The target is an integral membrane protein of the Mpv17/PMP22 family from Pyronemataceae.

Target sequence: MTPIAEATIQAAILSAISNIVAQTLKSYNGAKPYVYDFTPLMHFVLFALIATPPNFLWQQQMEAWFPSQVPVVDAKSEKTDMKFSKSNTVKKFLTDQLLGGPVNTVLFLAAMGYFRGLTGGALLVYIQEEFWPLTLAGLKLWPTVSLISFSAVPAERRIVFGSLVALGWNVYLGLR

Starting binder sequence: SPSGAGLQQALEKRSGGDPDRVARRAQRRYNRRNGLSDNPAADAAIDEADEAIDEAALERLLSF

Predicted complex (target, then binder):
Amino acid sequence: MTPIAEATIQAAILSAISNIVAQTLKSYNGAKPYVYDFTPLMHFVLFALIATPPNFLWQQQMEAWFPSQVPVVDAKSEKTDMKFSKSNTVKKFLTDQLLGGPVNTVLFLAAMGYFRGLTGGALLVYIQEEFWPLTLAGLKLWPTVSLISFSAVPAERRIVFGSLVALGWNVYLGLR
Amino acid sequence: SPSGAGLQQALEKRSGGDPDRVARRAQRRYNRRNGLSDNPAADAAIDEADEAIDEAALERLLSF
């Protein structure tokens, strides 16, 4: 199985698990019967299937533009060594925060609004009004997670890493 | 960038557990802005209640 297909399937599975966990915690917190709605489950699985391939390619492209490891030649041994580039990691982080993140948020809102029956101008109103609340909500966690991901996680695994963090964050928010 | 699961959780918490409500509000606002509302006063009253719910939910989400 190709790395992009593997990441996509893993993201879809983790999105389904995250949704089930969210619904379970919602029922637990509200002292309600554990009845599961499969509509939002399918919306998030579909979004993961749609959005993961482009996000995987985005991670590869950023790594190509700004590699985390750069060759450094030891003058004494003439051997090529690999050194971590802080500069390139910061460049990936800023590029993602200023471009990748906002585009993904818009794509998410467009998909979720469309799944709920919004089209045209109503969909645009939805995106415009929800963009900043969602972006602000993410600013407590996701810049830090992204920086760790660009520093320590290979590009092919960054989406799965983010999905696992999201699952953990989902549990944290549900239990507090 | 946030994952889809992270965005899902933000949307759920932002909406006070009812993301469909937020989508319905966007439709109502579009309709009112374009003269398509059957009862603009009722729609405005619903939107005010929805905004209070959203403001409380967003404040809780941002408190950490």

However plausible they seem, the structures and binding effects described here are computed predictions, not measurements.

The first round mutates binder Leu7 to Glu, Arg14 to Lys, Pro19 to Ser and Phe64 to Tyr, and predicted binding is reduced. Leu7, in the first helix, lies against target Asn104, Thr105 and Phe108. Glu hydrogen bonds to Asn104 but brings a charge beside the target's nonpolar Phe108 and Leu134, a likely cost. Binder Lys14 preserves the salt bridge to target Glu130. The starting design remains the parent sequence, which is replaced only when a round improves on it.

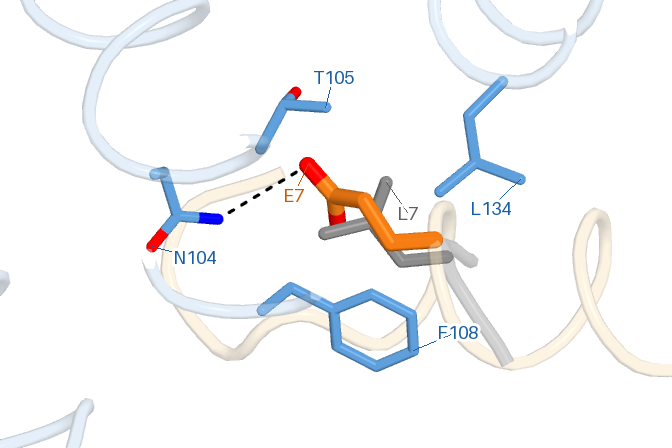
Binder Leu7 (gray) to Glu (orange), with target Asn104, Thr105, Phe108 and Leu134 in blue. In every panel, a dashed line is a polar contact in that particular model; a bond that most other predictions lack is treated as absent in the text.

With Val22 to Phe, Ala23 to His and Gln27 to Lys, all in the binder's second helix, the modelled interface deteriorates. His23 adds a hydrogen bond to target Tyr126, but Phe22 loses contact with that ring and Lys27 draws away from target Leu118. The larger side chains may keep this helix from seating closely.

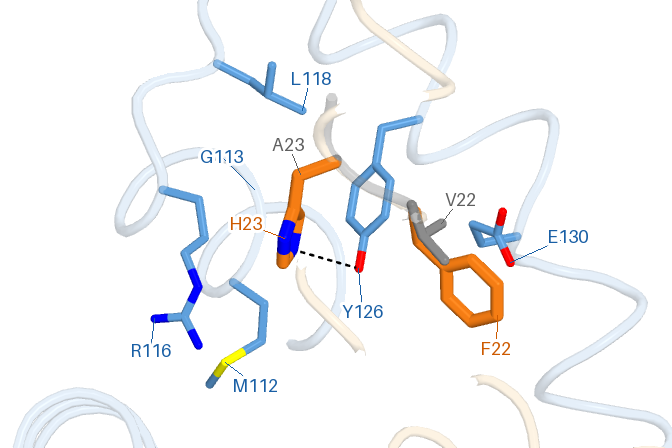
Binder Ala23 to His and Val22 to Phe, with target Arg116, Leu118, Tyr126 and Glu130.

Binder Ser3 to Val, Leu62 to Trp and Phe64 to Asp leave predicted binding essentially unchanged. Val3 extends its contact to target Ile159 and Ser163, Trp62 reaches target Leu136 and Leu139, and Asp64 pairs with target Arg176. These gains near the chain ends may be offset in the first helix, which loses contact with target Thr105 and Met112.

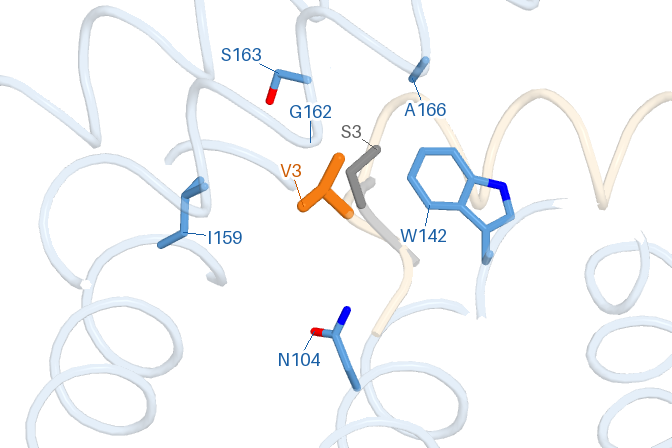
Binder Ser3 to Val, with target Ile159, Gly162 and Ser163.

Round four combines binder Leu7 to Ala, Leu11 to Gln, Arg14 to Pro and Leu58 to Phe, and predicted binding is sharply reduced. The leucine contacts with target Phe108 disappear, as does the salt bridge from position 14 to target Glu130, and the binder shifts. Lost hydrophobic packing and a helix-disrupting proline probably both contribute.

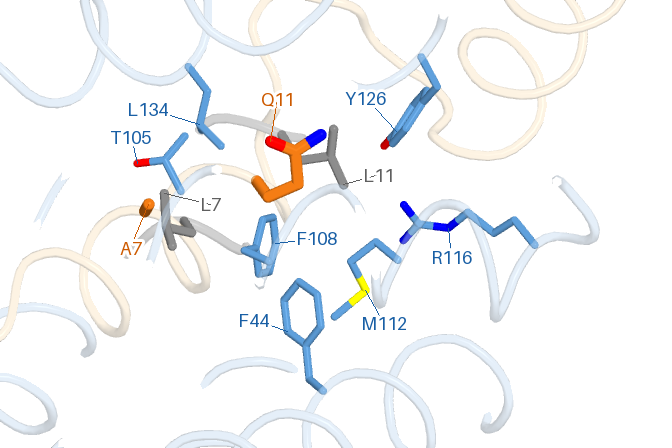
Binder Leu11 to Gln and Leu7 to Ala, with target Phe44, Phe108, Met112 and Leu134.

After binder Pro2 to Arg, Gln8 to Glu and Leu62 to Phe, the modelled interface holds about level. Arg2 trades contact with target Trp142 for a salt bridge to target Asp96. Glu8 stays against target Asn19 and Phe44, hydrogen bonding to the former, so its similarity in shape to Gln may be enough here.

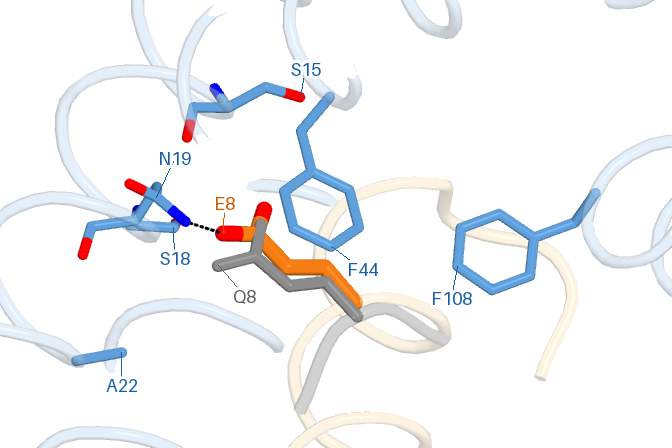
Binder Gln8 to Glu, with target Ser15, Asn19 and Phe44.

Binder Gln8 to Glu recurs alongside Gly6 to Gln and Tyr30 to Glu, and predicted binding is reduced. Gln6 puts a side chain against target Trp142, which binder Pro2 no longer touches, while Glu30 lacks the tyrosine's contact with target Val125. Since Glu8 also appears in a neutral round, the other mutations are the likelier causes.

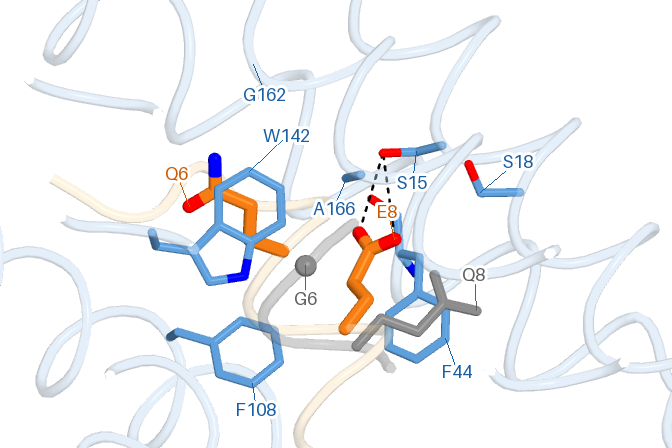
Binder Gln8 to Glu and Gly6 to Gln, with target Ser15, Phe44 and Trp142.

Round seven brings binder Leu7 to Tyr, Leu11 to Lys, Glu12 to Gln and Gln27 to Gly. The modelled interface deteriorates severely. The binder cannot be placed reliably, so its new contacts are unknown. Plausible causes include putting a charge where Leu11 meets target Phe108 and Met112, and removing the charge that pairs with target Lys26.

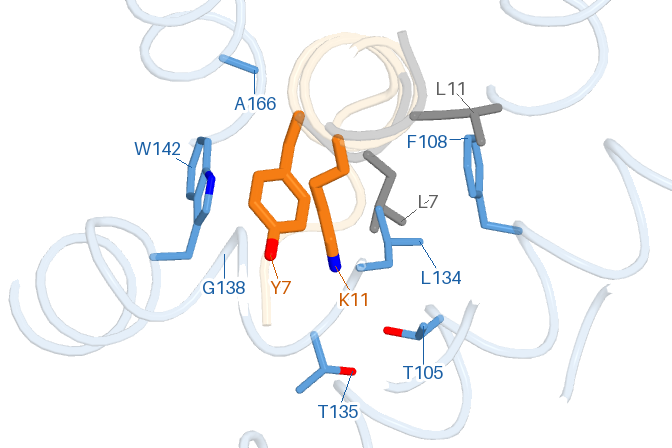
Binder Leu11 to Lys and Leu7 to Tyr, with target Thr105, Phe108 and Leu134.

Mutating binder Ser3 to Glu, Arg14 to Glu, Arg25 to Gln and Leu62 to Glu greatly reduces predicted binding. In the parent sequence, both arginines form salt bridges with target Glu130, whereas neither replacement keeps a stable contact. The binder shifts, and its N-terminal backbone loses hydrogen bonds to target Asp96, Asn104 and Ser146. The acidic patch appears to need a positive partner.

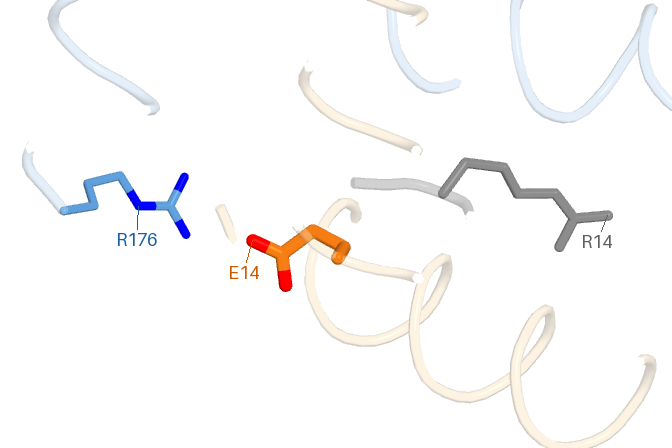
Binder Arg14 to Glu, with the old binder overlaid on the new pose and target Arg176 drawn.

Next come binder Ser3 to Gly, Arg14 to Tyr and Val22 to Ala, and the modelled interface deteriorates. Ala22 retains the valine's partners, target Tyr126 and Glu130, but Tyr14 cannot replace the arginine's salt bridge and only grazes target Ala137. The binder shifts again, consistent with Arg14 helping to position it.

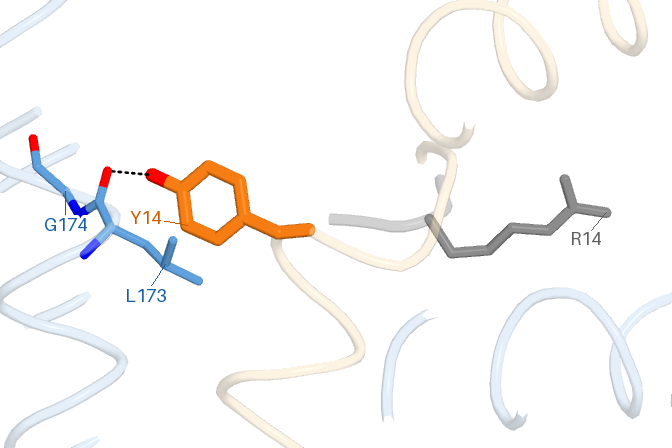
Binder Arg14 to Tyr, with the old binder overlaid on the new pose and target Leu173 and Gly174 drawn.

With binder Ser1 to Thr, Leu7 to Met and Leu62 to Ala, predicted binding is reduced. Thr1 adds a hydrogen bond to target Asp96, and Ala62 keeps the backbone bond to target Lys140. Met7 stays on target Phe108 while exchanging Asn104 and Thr105 for Phe47 and Leu134. The contacts do not clearly explain the decline.

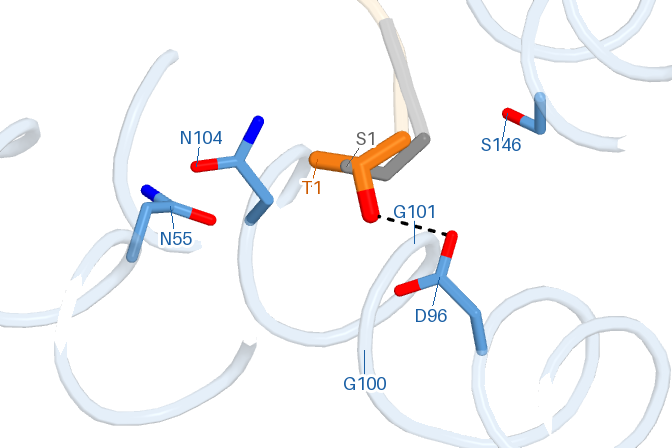
Binder Ser1 to Thr, with target Asp96, Asn104 and Ser146.

Round eleven changes binder Val22 to Ile, Ala23 to Gly and Arg25 to Trp, and the modelled interface deteriorates badly. Trp25 rests against target Glu129 but gives up the salt bridge to Glu130. Gly23 loses the alanine's packing against target Arg116 and Leu118, and may also loosen the second helix. Either loss could account for much of the effect.

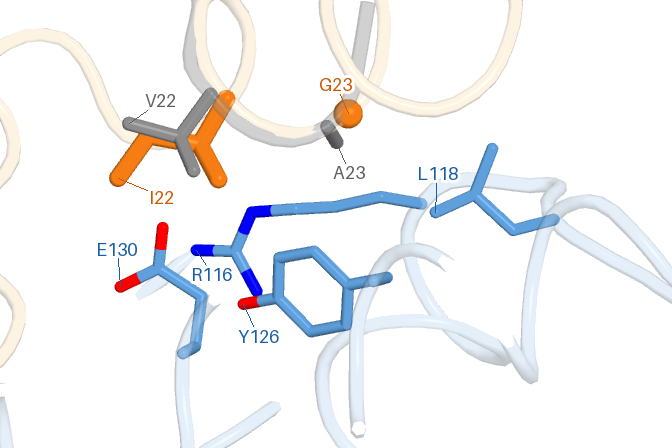
Binder Val22 to Ile and Ala23 to Gly, with target Arg116, Leu118, Tyr126 and Glu130.

Binder Glu12 to Leu, Arg14 to Pro, Ala26 to Pro and Arg60 to Lys leave predicted binding greatly reduced. No trustworthy arrangement of the complex emerges. The mutations remove charged partners of target Lys26 and Glu130, and the prolines, unable to donate backbone hydrogen bonds, probably disturb the first and second helices.

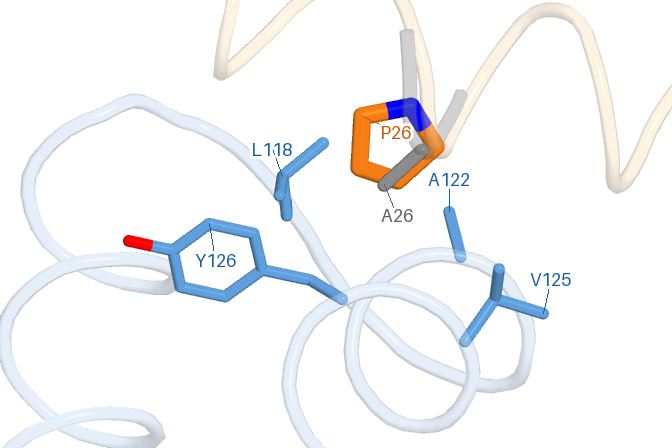
Binder Ala26 to Pro, with target Leu118, Ala122, Val125 and Tyr126.

Following binder Leu11 to Met, Gln27 to Glu and Leu62 to Val, predicted binding is about the same. Met11 keeps target Phe108 and Met112 and also reaches Phe44, as a flexible nonpolar chain can. Glu27 still lies against target Leu118, and Val62 retains the backbone bond to target Lys140, so the mutated positions seem to keep their roles.

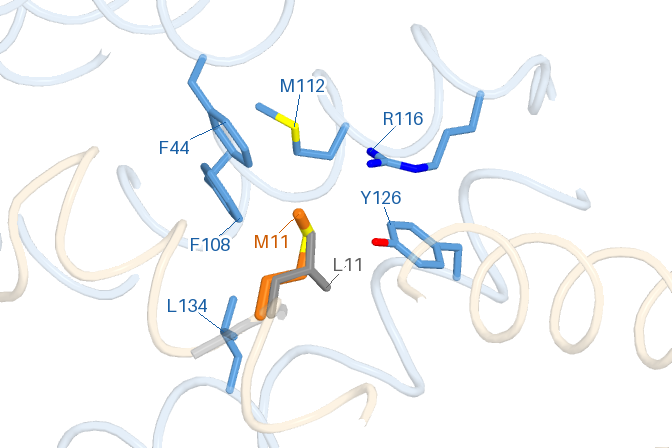
Binder Leu11 to Met, with target Phe44, Phe108 and Met112.

Round fourteen joins binder Leu11 to Met with Ala10 to Leu and Ala23 to Val, and the modelled interface improves. Where Ala10 meets only target Leu134, Leu also covers Ala137 and Gly138. Val23 keeps target Arg116 and Leu118 and adds Tyr126, while Met11 again reaches target Phe44. As Met11 also occurs in a neutral round, fuller nonpolar packing at 10 and 23 is the likelier explanation, though neither mutation is isolated. This variant becomes the parent sequence.

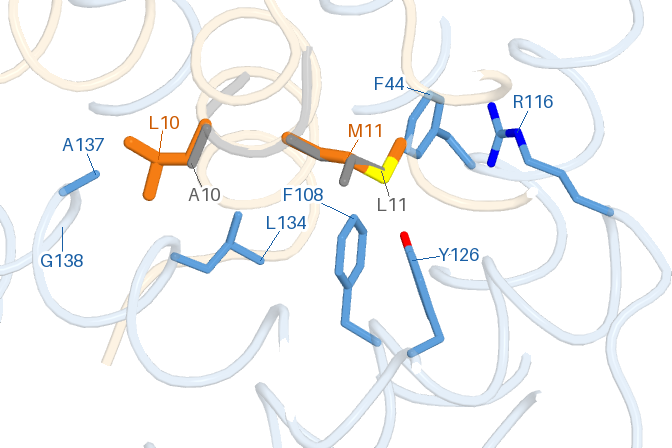
Binder Leu11 to Met and Ala10 to Leu, with target Phe44, Phe108, Leu134, Ala137 and Gly138.

On that background, binder Ser3 to Asn, Lys13 to Leu, Val22 to Thr and Phe64 to Ala improve predicted binding. Asn3 replaces a hydrogen bond to the backbone of target Gly162 with bonds to target Ser163 and the Ile159 backbone. Lys13 has no lasting partner, whereas Leu13 settles against target Trp169 and Leu173. These gains may outweigh Thr22 losing target Tyr126, while position 64 remains peripheral. All four mutations pass into the parent sequence.

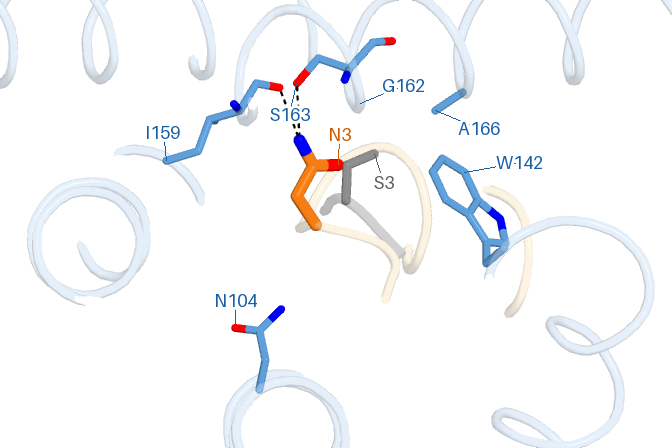
Binder Ser3 to Asn, with target Ile159, Gly162 and Ser163.

Binder Gln8 to Leu, Arg29 to Glu and Leu62 to Phe leave the modelled interface no better or worse overall. Leu8 gives up hydrogen bonding to target Asn19 for nonpolar contact with target Phe108 and Met112. Glu29 turns a salt bridge with target Glu129 into a meeting of like charges. Gains and losses may cancel, and the parent sequence stays.

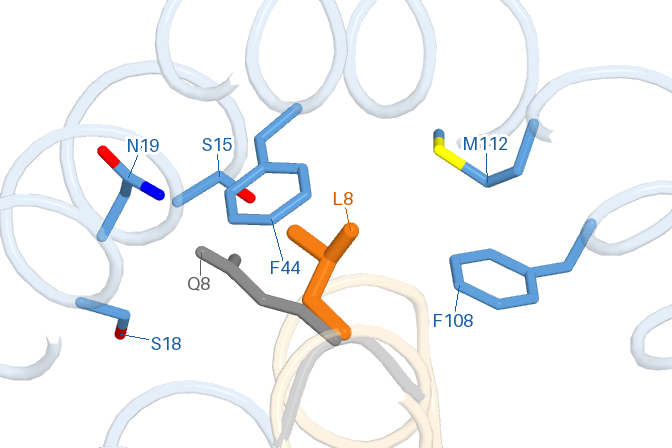
Binder Gln8 to Leu, with target Asn19, Phe44, Phe108 and Met112.

In round seventeen, binder Gly4 to Gln, Glu12 to Ala, Asp18 to Glu and Gln27 to Gly sharply reduce predicted binding. Gln4 gains target Phe47, Ala48 and Thr52, but Ala12 loses the salt bridge to target Lys26 and Gly27 scarcely reaches target Leu118. Binder Glu18 takes over the salt bridge from a loop, perhaps a poor substitute, and glycine may weaken the second helix.

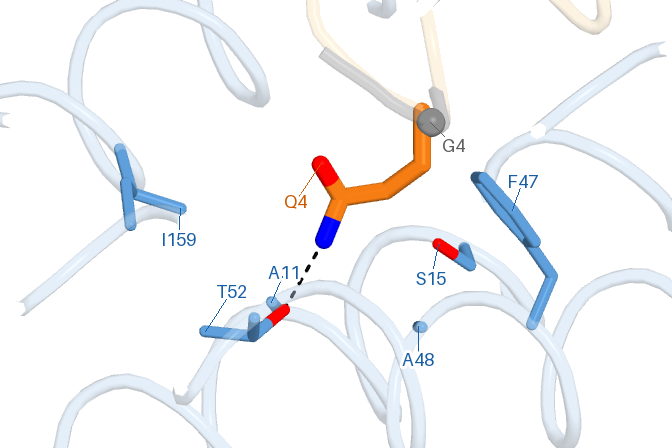
Binder Gly4 to Gln, with target Phe47, Ala48 and Thr52.

With binder Pro2 to Tyr, Asn3 to Ser, Arg33 to Trp and Ala64 to Glu, the modelled interface deteriorates. Tyr2 gains a hydrogen bond to the backbone of target Thr135, but Ser3 returns to target Gly162, leaving Ile159 and Ser163. Binder Ser1 also loses its bond to target Asp96. Disturbed hydrogen bonding at the N-terminus is a possible cause.

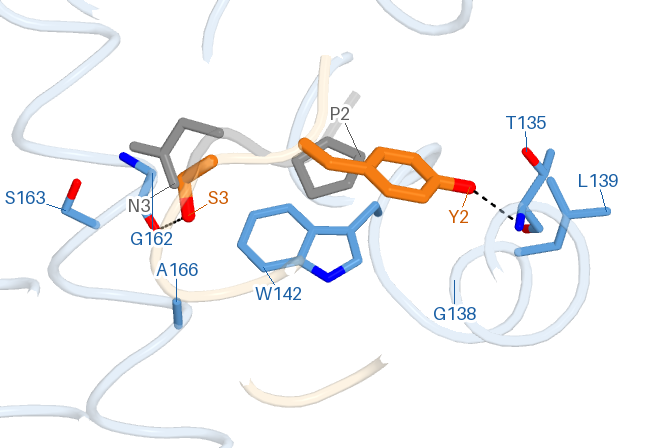
Binder Pro2 to Tyr and Asn3 to Ser, with target Thr135, Trp142, Gly162 and Ser163.

Binder Gly6 to Asn, Pro19 to Ile and Leu62 to Gly reduce predicted binding. Asn6 meets target Trp142 and Ile19 meets target Arg116, yet binder Leu10 loses target Leu134 and binder Met11 loses target Phe44. As with Gln, a side chain at position 6 may displace nearby binder residues, although Gly62 could also fray the third helix.

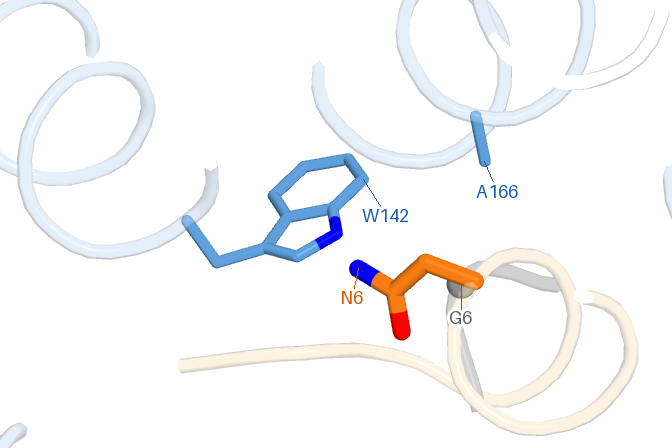
Binder Gly6 to Asn, with target Trp142 and Ala166.

The best design by prediction comes from round fifteen and has a confidently modelled interface. It carries Ser3 to Asn, Ala10 to Leu, Leu11 to Met, Lys13 to Leu, Val22 to Thr, Ala23 to Val and Phe64 to Ala.

Final binder sequence: SPNGAGLQQLMELRSGGDPDRTVRRAQRRYNRRNGLSDNPAADAAIDEADEAIDEAALERLLSA

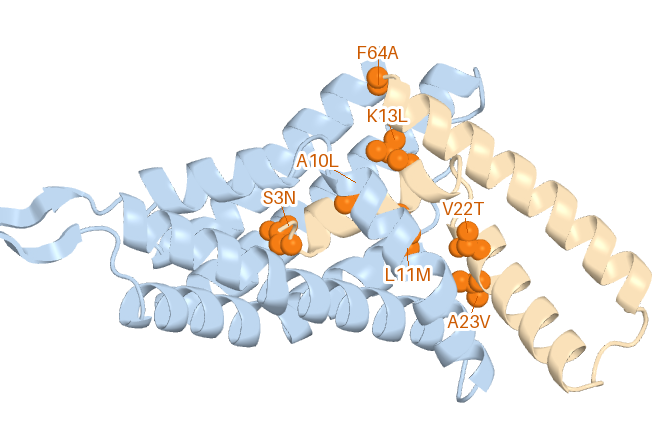
The whole final complex, with the target pale blue, the binder pale orange and side chains that differ from the start as orange spheres.

The predictions favor a first helix with a broad nonpolar face. Binder Leu7 and Met or Leu at 11 cover target Phe108 and its surroundings, Leu10 lies over target Leu134, Ala137 and Gly138, and Leu13 meets target Trp169 and Leu173. Around this face they favor complementary charges: binder Arg14 and Arg25 for target Glu130, binder Glu12 for target Lys26 and, though never varied, binder Asp20 for target Arg116. On the second helix, a compact Val23 and an aromatic Tyr30 suit the target surface from Leu118 to Tyr126. At the N-terminus, small polar Ser1 and Asn3 supply hydrogen bonds to target Asp96 and Ser163. Binder positions 8, 62 and 64 appear more tolerant, with 62 holding target Lys140 through its backbone.

Because the mutations come in groups, individual preferences remain inferences. The predictions generally disfavor replacing binder Leu7, putting polar residues at 11, removing the charges at 12, 14 or 25, enlarging Gly6, and introducing proline or glycine into the helices. They favor extending nonpolar contact while keeping the central salt bridges and N-terminal hydrogen bonding intact.